Q: The target is an acyl carrier protein from Streptomyces: MYEQFKEVLVVSFQVPEDRITPDASLEDLEFDSLELVELSLALQERFGADVSEEDLIELRRVGPIVEALTTRATKAA

The starting nanobody, numbered sequentially along its chain, is: QVQLVESGGGLVQAGDSLRLSCAASGLTSSILVMGWFRQAPGREREFVASINSRGLTMYGTDSVKGRFAISRDNAKNTMYLQMNSLKPEDTAVYYCAARAPSDGGRGKTYWGQGTQVTVSS

Computed backbone of the complex, before any changes:
């Protein structure tokens, strides 16, 4: 799941791959409110995971977000 | 300069409809995603609806879903929010936002100045 989530950030949001680590926060990666909404849509579309923009704010970091995706995904990664 | 201009706000009664528009100008590239946010007095800004360039939509809360419909005209860089069955709790300043590509590859988000929507009971 981590590699698939990283792919979303790199491909869809042009986040430099070397800035993505389990400890990196979405704030560190410079996501704003509209980008968080767009990311939530991408996660639902790609993984069938119900991770809202509010959830992303609460989870903050790549590691916790990937754990939530692993639990909530309904589609093969 | 990039500008987003909201229009269509106003004072209406509960149960009425309004249609908001957001026109983007000064952009040199296509808009990736557009959205509406709102802020009521004494509350934090909240997400209402968004639409991407392919027409994929998202809505913020269950109370908005089914009453509000977002659409866009990519040729005009204009987004619309149809608001039906309005309730007093929909009273807020509505802001449009748009994300577009910028130099260096990462998109930027631009914000409008807001349009007031007031729903009386």
């Amino acid at each position: 799941m981590y590699e698939q989530f990283k792919e979303v950030l790199v491909v869809s949001f042009q986040v430099p791959e070397d800035r993505i680590t389990p400890d990196a926060s979405l704030e560190d990666l410079e996501f704003d409110s509209l980008e968080l909404v767009e990311l939530s849509l991408a996660l639902q579309e790609r993984f069938g995971a119900d991770v809202s923009e509010e959830d992303l704010i609460e989870l903050r970091r790549v590691g916790p977000i990937v754990e939530a995706l692993t639990t909530r995904a309904t589609k093969a990664a | 300069q990039v500008q987003l201009v909201e229009s269509g706000g106003g004072l209406v009664q509960a149960g009425d409809s309004l249609r908001l528009s957001c026109a983007a100008s000064g952009l040199t590239s296509s808009i990736l995603v557009m959205g509406w946010f709102r802020q009521a007095p004494g509350r934090e800004r909240e997400f209402v609806a968004s639409i991407n360039s392919r027409g994929l939509t998202m809505y913020g809360t269950d109370s908005v879903k089914g009453r509000f419909a977002i659409s866009r005209d990519n040729a005009k860089n204009t987004m619309y929010l149809q608001m039906n069955s309005l309730k007093p709790e929909d009273t807020a300043v509505y802001y449009c936002a748009a994300r577009a590509p910028s130099d260096g590859g990462r998109g930027k988000t631009y914000w409008g100045q807001g349009t007031q929507v007031t729903v009386s009971s």

A: All structures and binding effects here are computed, and none has been tested by experiment.

Q: The first step pairs Ser50→Lys in the nanobody's CDR2 with Arg106→Gly in CDR3. What happens?

A: The pair is predicted to impair binding. In the parent, the best design so far, Ser50 grazes the target's Val37 and Leu41, while Arg106 forms a salt bridge with target Glu35 and hydrogen bonds to the backbone of Leu29 and Glu30. The variant cannot be placed reliably, and neither substitution can be blamed alone.

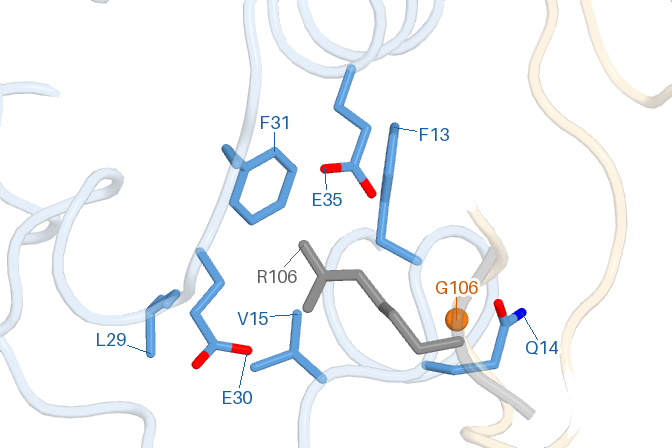
Arg106→Gly overlaid on the parent's pose near Leu29, Glu30 and Glu35, with the old side chain gray, the new orange and the target blue. Each close-up shows one of several predicted models, with close polar atoms joined by dashes; the description keeps to bonds found in a majority of the models.

Q: What about Ser50→Asp alone?

A: Predicted affinity falls, and the binding position is again uncertain. Beside the target's nonpolar Val37 and Leu41, a small neutral serine is probably easier to accommodate than a charge.

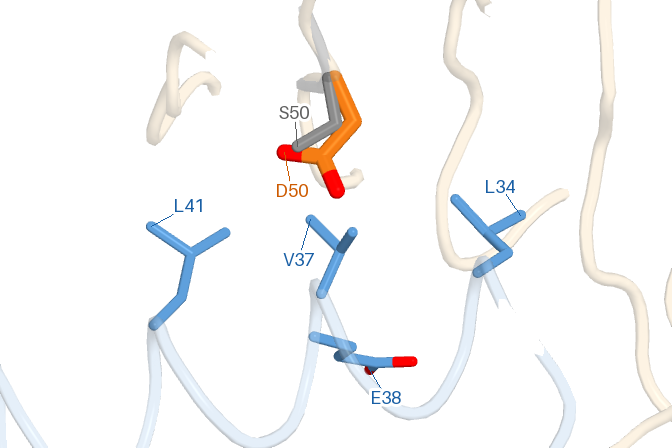
Ser50→Asp overlaid on the parent's pose near target Val37 and Leu41.

Q: How do Ile51→Leu in CDR2 and Thr109→Ser in CDR3 fare together?

A: They are predicted to improve binding, and both carry forward. Neither residue at 51 makes lasting contact with the target. Ser109 keeps threonine's hydrogen bond to target Asp32 but, lacking the methyl group, no longer rests against Leu34. Elsewhere, the nanobody's Leu56 gains contact with target Gln44. The benefit cannot be assigned to either substitution.

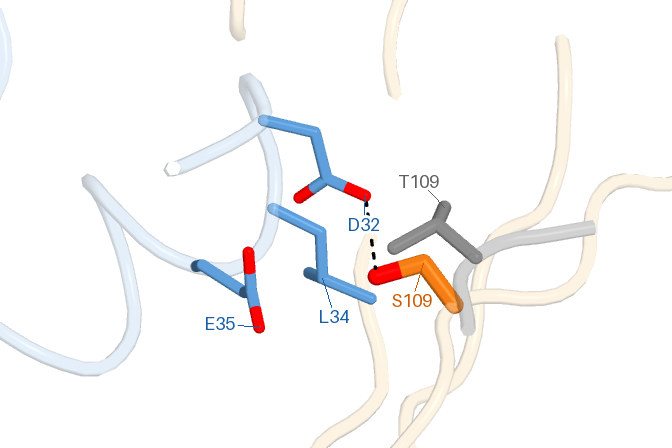
Thr109→Ser beside target Asp32, Leu34 and Glu35.

Q: And if that position changes again, Ser109→Lys?

A: The variant is less likely to bind, by the model. Lysine replaces the hydrogen bond with salt bridges to target Asp32 and Glu35. However, the nanobody's Arg99 loses its own bridge to Glu35 and its packing against target Phe13 and Leu34. The long, positive newcomer may compete with an arginine that is already well placed.

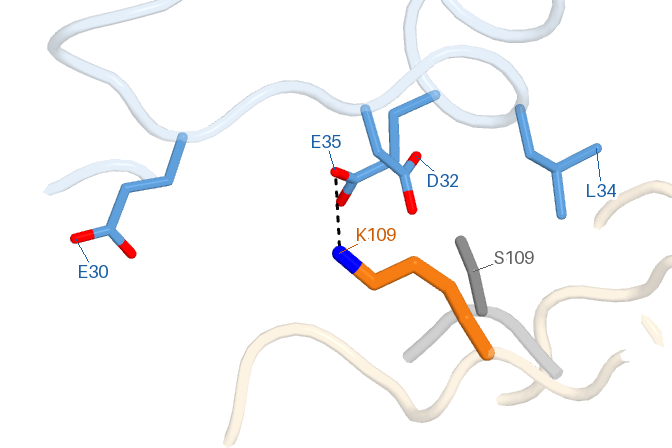
Ser109→Lys beside target Asp32 and Glu35.

Q: What does Arg54→Asn do in CDR2?

A: Predicted affinity rises, making this the new parent. Arginine's salt bridge with the target's helical Glu45 gives way to a hydrogen bond and close contact with the same residue. A short amide may fit here better than a long, flexible charged chain, even opposite an acid.

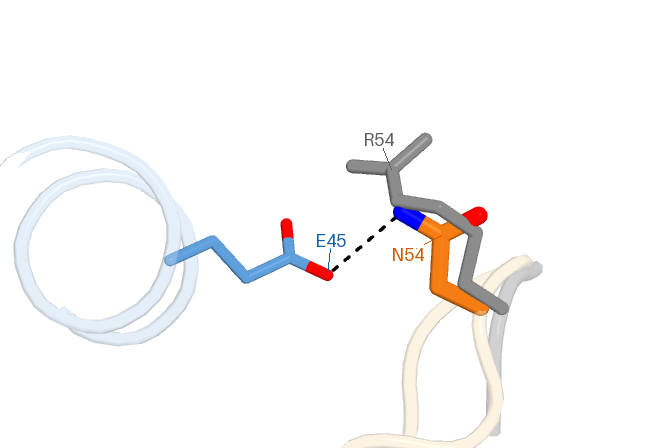
Arg54→Asn beside target Glu45.

Q: Nearby in CDR2, how does Leu56→Val compare?

A: It ranks far lower. Leucine lies across the target's Leu41, Gln44 and Glu45, whereas the shorter valine reaches only Leu41. The nanobody's Asn52 and Asn54 lose their hydrogen bonds to Glu45, and its Ala97 leaves target Leu34, although its Trp111 gains contact with target Ser33. Leucine's reach seems to keep the loop seated on the helix.

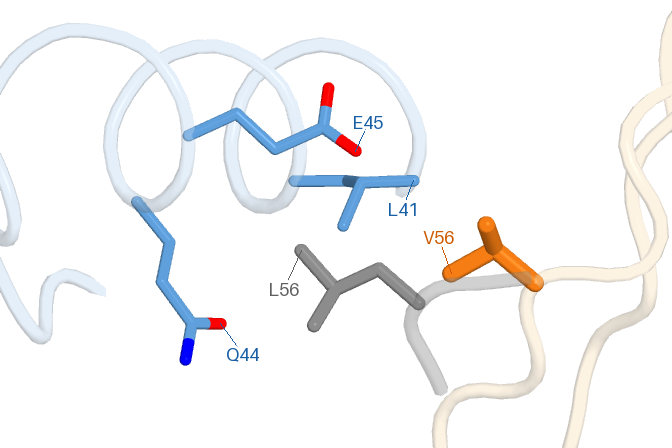
Leu56→Val beside target Leu41, Gln44 and Glu45.

Q: What follows from Arg99→Leu in CDR3?

A: Predicted affinity drops sharply, and the model finds no dependable arrangement for the complex. In the parent, Arg99 forms salt bridges with target Glu35 and Glu38, hydrogen bonds to the Ser12 backbone, and nestles against Phe13, Leu34 and Glu35. Leucine could offer packing but none of those polar interactions.

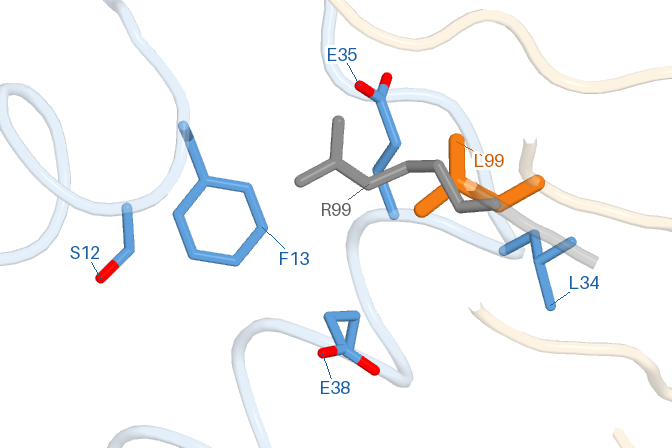
Arg99→Leu among target Ser12, Phe13, Leu34, Glu35 and Glu38.

Q: How does Met58→Asp in CDR2 turn out?

A: It is predicted to improve binding and joins the parent. Methionine sits against target Ser40 and Leu41, which aspartate only brushes. Meanwhile, the nanobody's framework Phe37 gains contact with target Val37, and its Asn52 with target Leu41. A shorter side chain may let these neighbors settle closer, though aspartate's own contacts do not explain the gain.

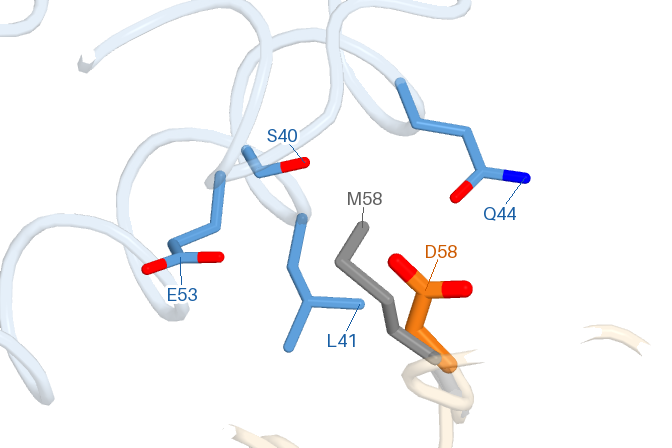
Met58→Asp beside target Ser40 and Leu41.

Q: What is the effect of Leu32→Val in CDR1?

A: The design ranks lower. Both side chains only skim target Glu38, so the contacts leave the difference unexplained.

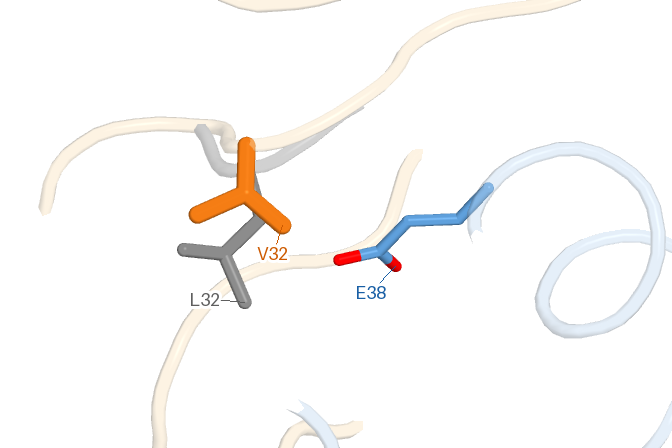
Leu32→Val near target Glu38.

Q: Suppose Arg106→Asn and Gly107→Gln come together in CDR3?

A: The variant is much less likely to bind, by the model, and its placement is unreliable. In the parent, Arg106 engages target Leu29, Glu30 and Glu35, and the Gly107 backbone hydrogen bonds to target Gln14. Asparagine lacks arginine's reach and charge, and glutamine may restrict a bend that glycine allows, but this step cannot separate those effects.

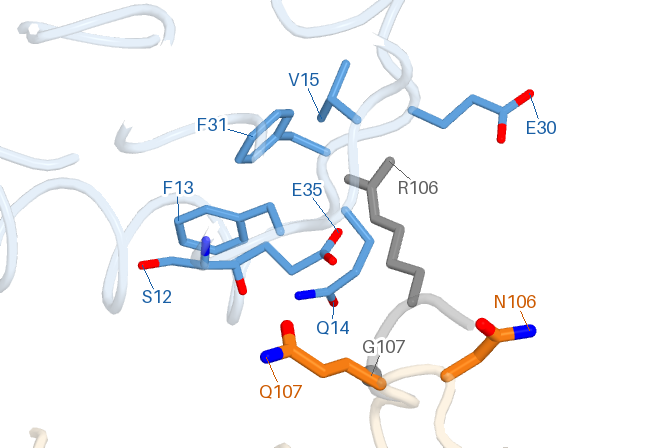
Arg106→Asn and Gly107→Gln overlaid on the parent's pose near target Gln14, Glu30 and Glu35.

Q: What about Arg106→Glu by itself?

A: It is predicted to impair binding. The salt bridge to target Glu35 and the backbone hydrogen bonds to Leu29 and Glu30 disappear, and glutamate leans on Gln14 instead. The nanobody's Arg99 gains packing with target Glu38, apparently too little to offset a charge reversal beside this acidic patch.

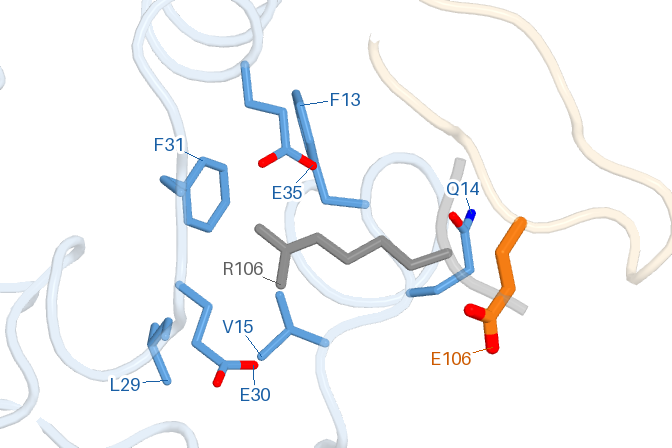
Arg106→Glu near target Gln14, Leu29, Glu30 and Glu35.

Q: And Arg106→Asp?

A: Predicted affinity falls steeply, with no trustworthy pose. Like glutamate, aspartate cannot donate arginine's hydrogen bonds and would be repelled by target Glu35. Being shorter, it may also be less able to turn its charge away.

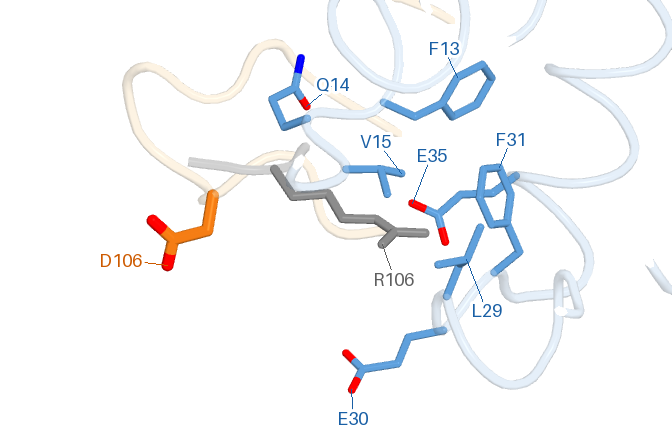
Arg106→Asp near target Leu29, Glu30 and Glu35.

Q: Back in CDR2, what does Leu56→Pro do?

A: It is predicted to impair binding severely, and the model cannot settle on a complex. Like valine, proline lacks leucine's reach across target Leu41, Gln44 and Glu45, and its ring may also distort the loop.

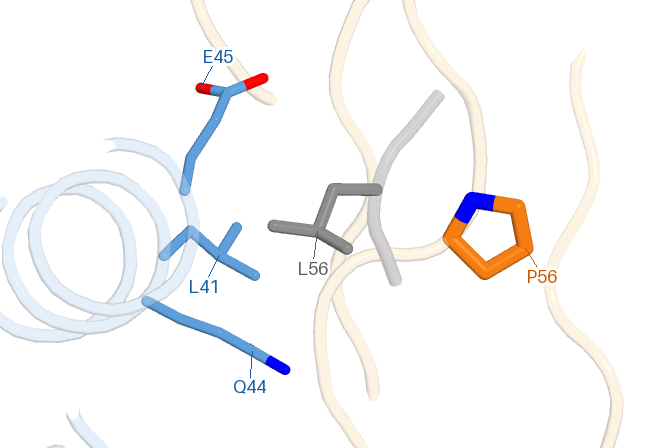
Leu56→Pro overlaid on the parent's pose near target Leu41, Gln44 and Glu45.

Q: How does Ser50→Asp fare in the current parent?

A: It ranks far lower, once more without a reliable placement. Serine still makes only glancing contact with target Val37 and Leu41, so the cost probably comes from introducing a poorly hydrated charge, rather than from losing anything serine does.

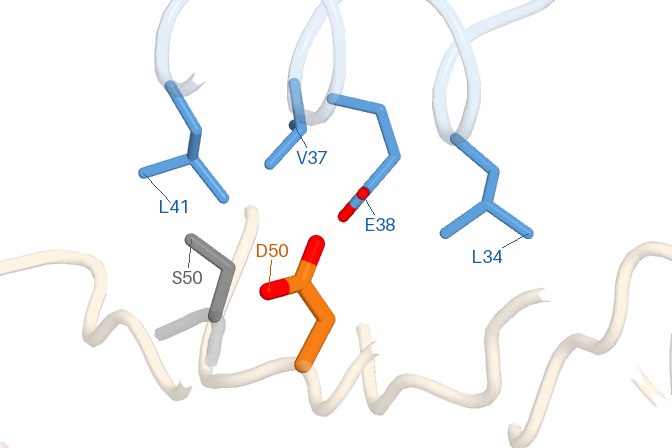
Ser50→Asp near target Leu34, Val37, Glu38 and Leu41.

Q: What happens with Arg99→Phe?

A: By the model, binding becomes far less likely and the pose is uncertain. An aromatic ring could in principle meet target Phe13 and Leu34, but it cannot pair with Glu35 and Glu38 or bond to the Ser12 backbone. As with leucine, hydrophobic bulk appears insufficient.

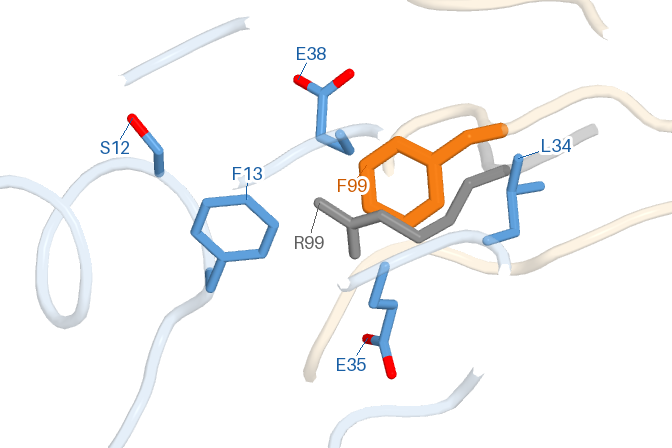
Arg99→Phe among target Ser12, Phe13, Leu34, Glu35 and Glu38.

Q: And Leu32→Tyr together with Arg106→Tyr?

A: Predicted affinity falls. The nanobody's Tyr32, like leucine, scarcely meets target Glu38. Tyr106 rests against target Gln14 and gives up arginine's links to Leu29, Glu30 and Glu35. That loss fits the other results at 106, but either substitution could contribute.

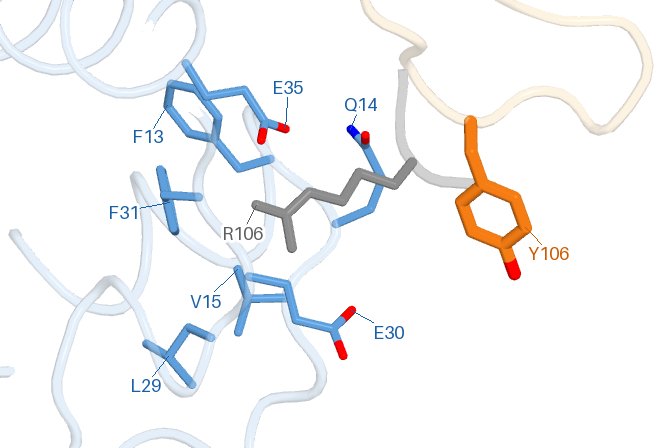
Arg106→Tyr near target Gln14, Leu29, Glu30 and Glu35.

Q: Which design is best overall?

A: The one carrying Ile51→Leu, Arg54→Asn, Met58→Asp and Thr109→Ser. It ranks far higher than the start, with moderate confidence in its predicted interface.

Its sequence is: QVQLVESGGGLVQAGDSLRLSCAASGLTSSILVMGWFRQAPGREREFVASLNSNGLTDYGTDSVKGRFAISRDNAKNTMYLQMNSLKPEDTAVYYCAARAPSDGGRGKSYWGQGTQVTVSS

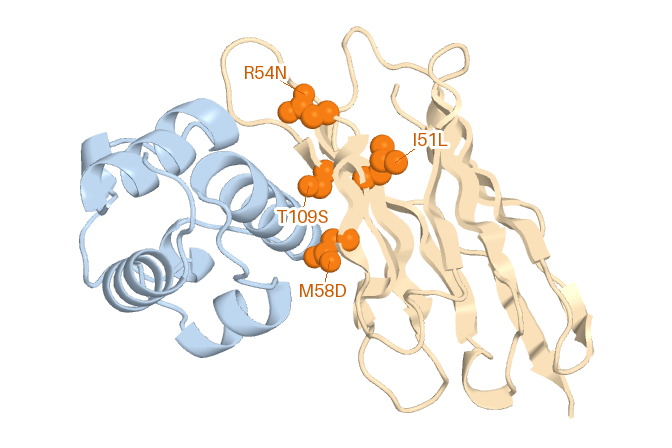
The whole final complex, with the target pale blue, the nanobody pale orange and the changed side chains as orange spheres.

Q: What does this target want from a binder?

A: The predictions favor long, positive hydrogen bond donors in CDR3: Arg99 for the target's Glu35, Glu38 and Ser12 backbone, and Arg106 for Glu35 and the Leu29 and Glu30 backbone. Beside them, a small hydroxyl side chain at 109 suits target Asp32, and the Gly107 backbone meets target Gln14.

The target's helical Leu34 and Val37 call for nonpolar cover, supplied by the nanobody's Val33, Phe37, Phe47 and Ala97. In CDR2, the model prefers Leu56 spanning target Leu41, Gln44 and Glu45, asparagines at 52 and 54 bonding to Glu45, and aspartate over methionine at 58.

The predictions argue against hydrophobic replacements at 99, acids at 106 or 50, valine or proline at 56, and valine at 32. Positive charge is not favored everywhere on this acidic surface: both Arg54 and Lys109 form salt bridges, yet rank below smaller neutral residues.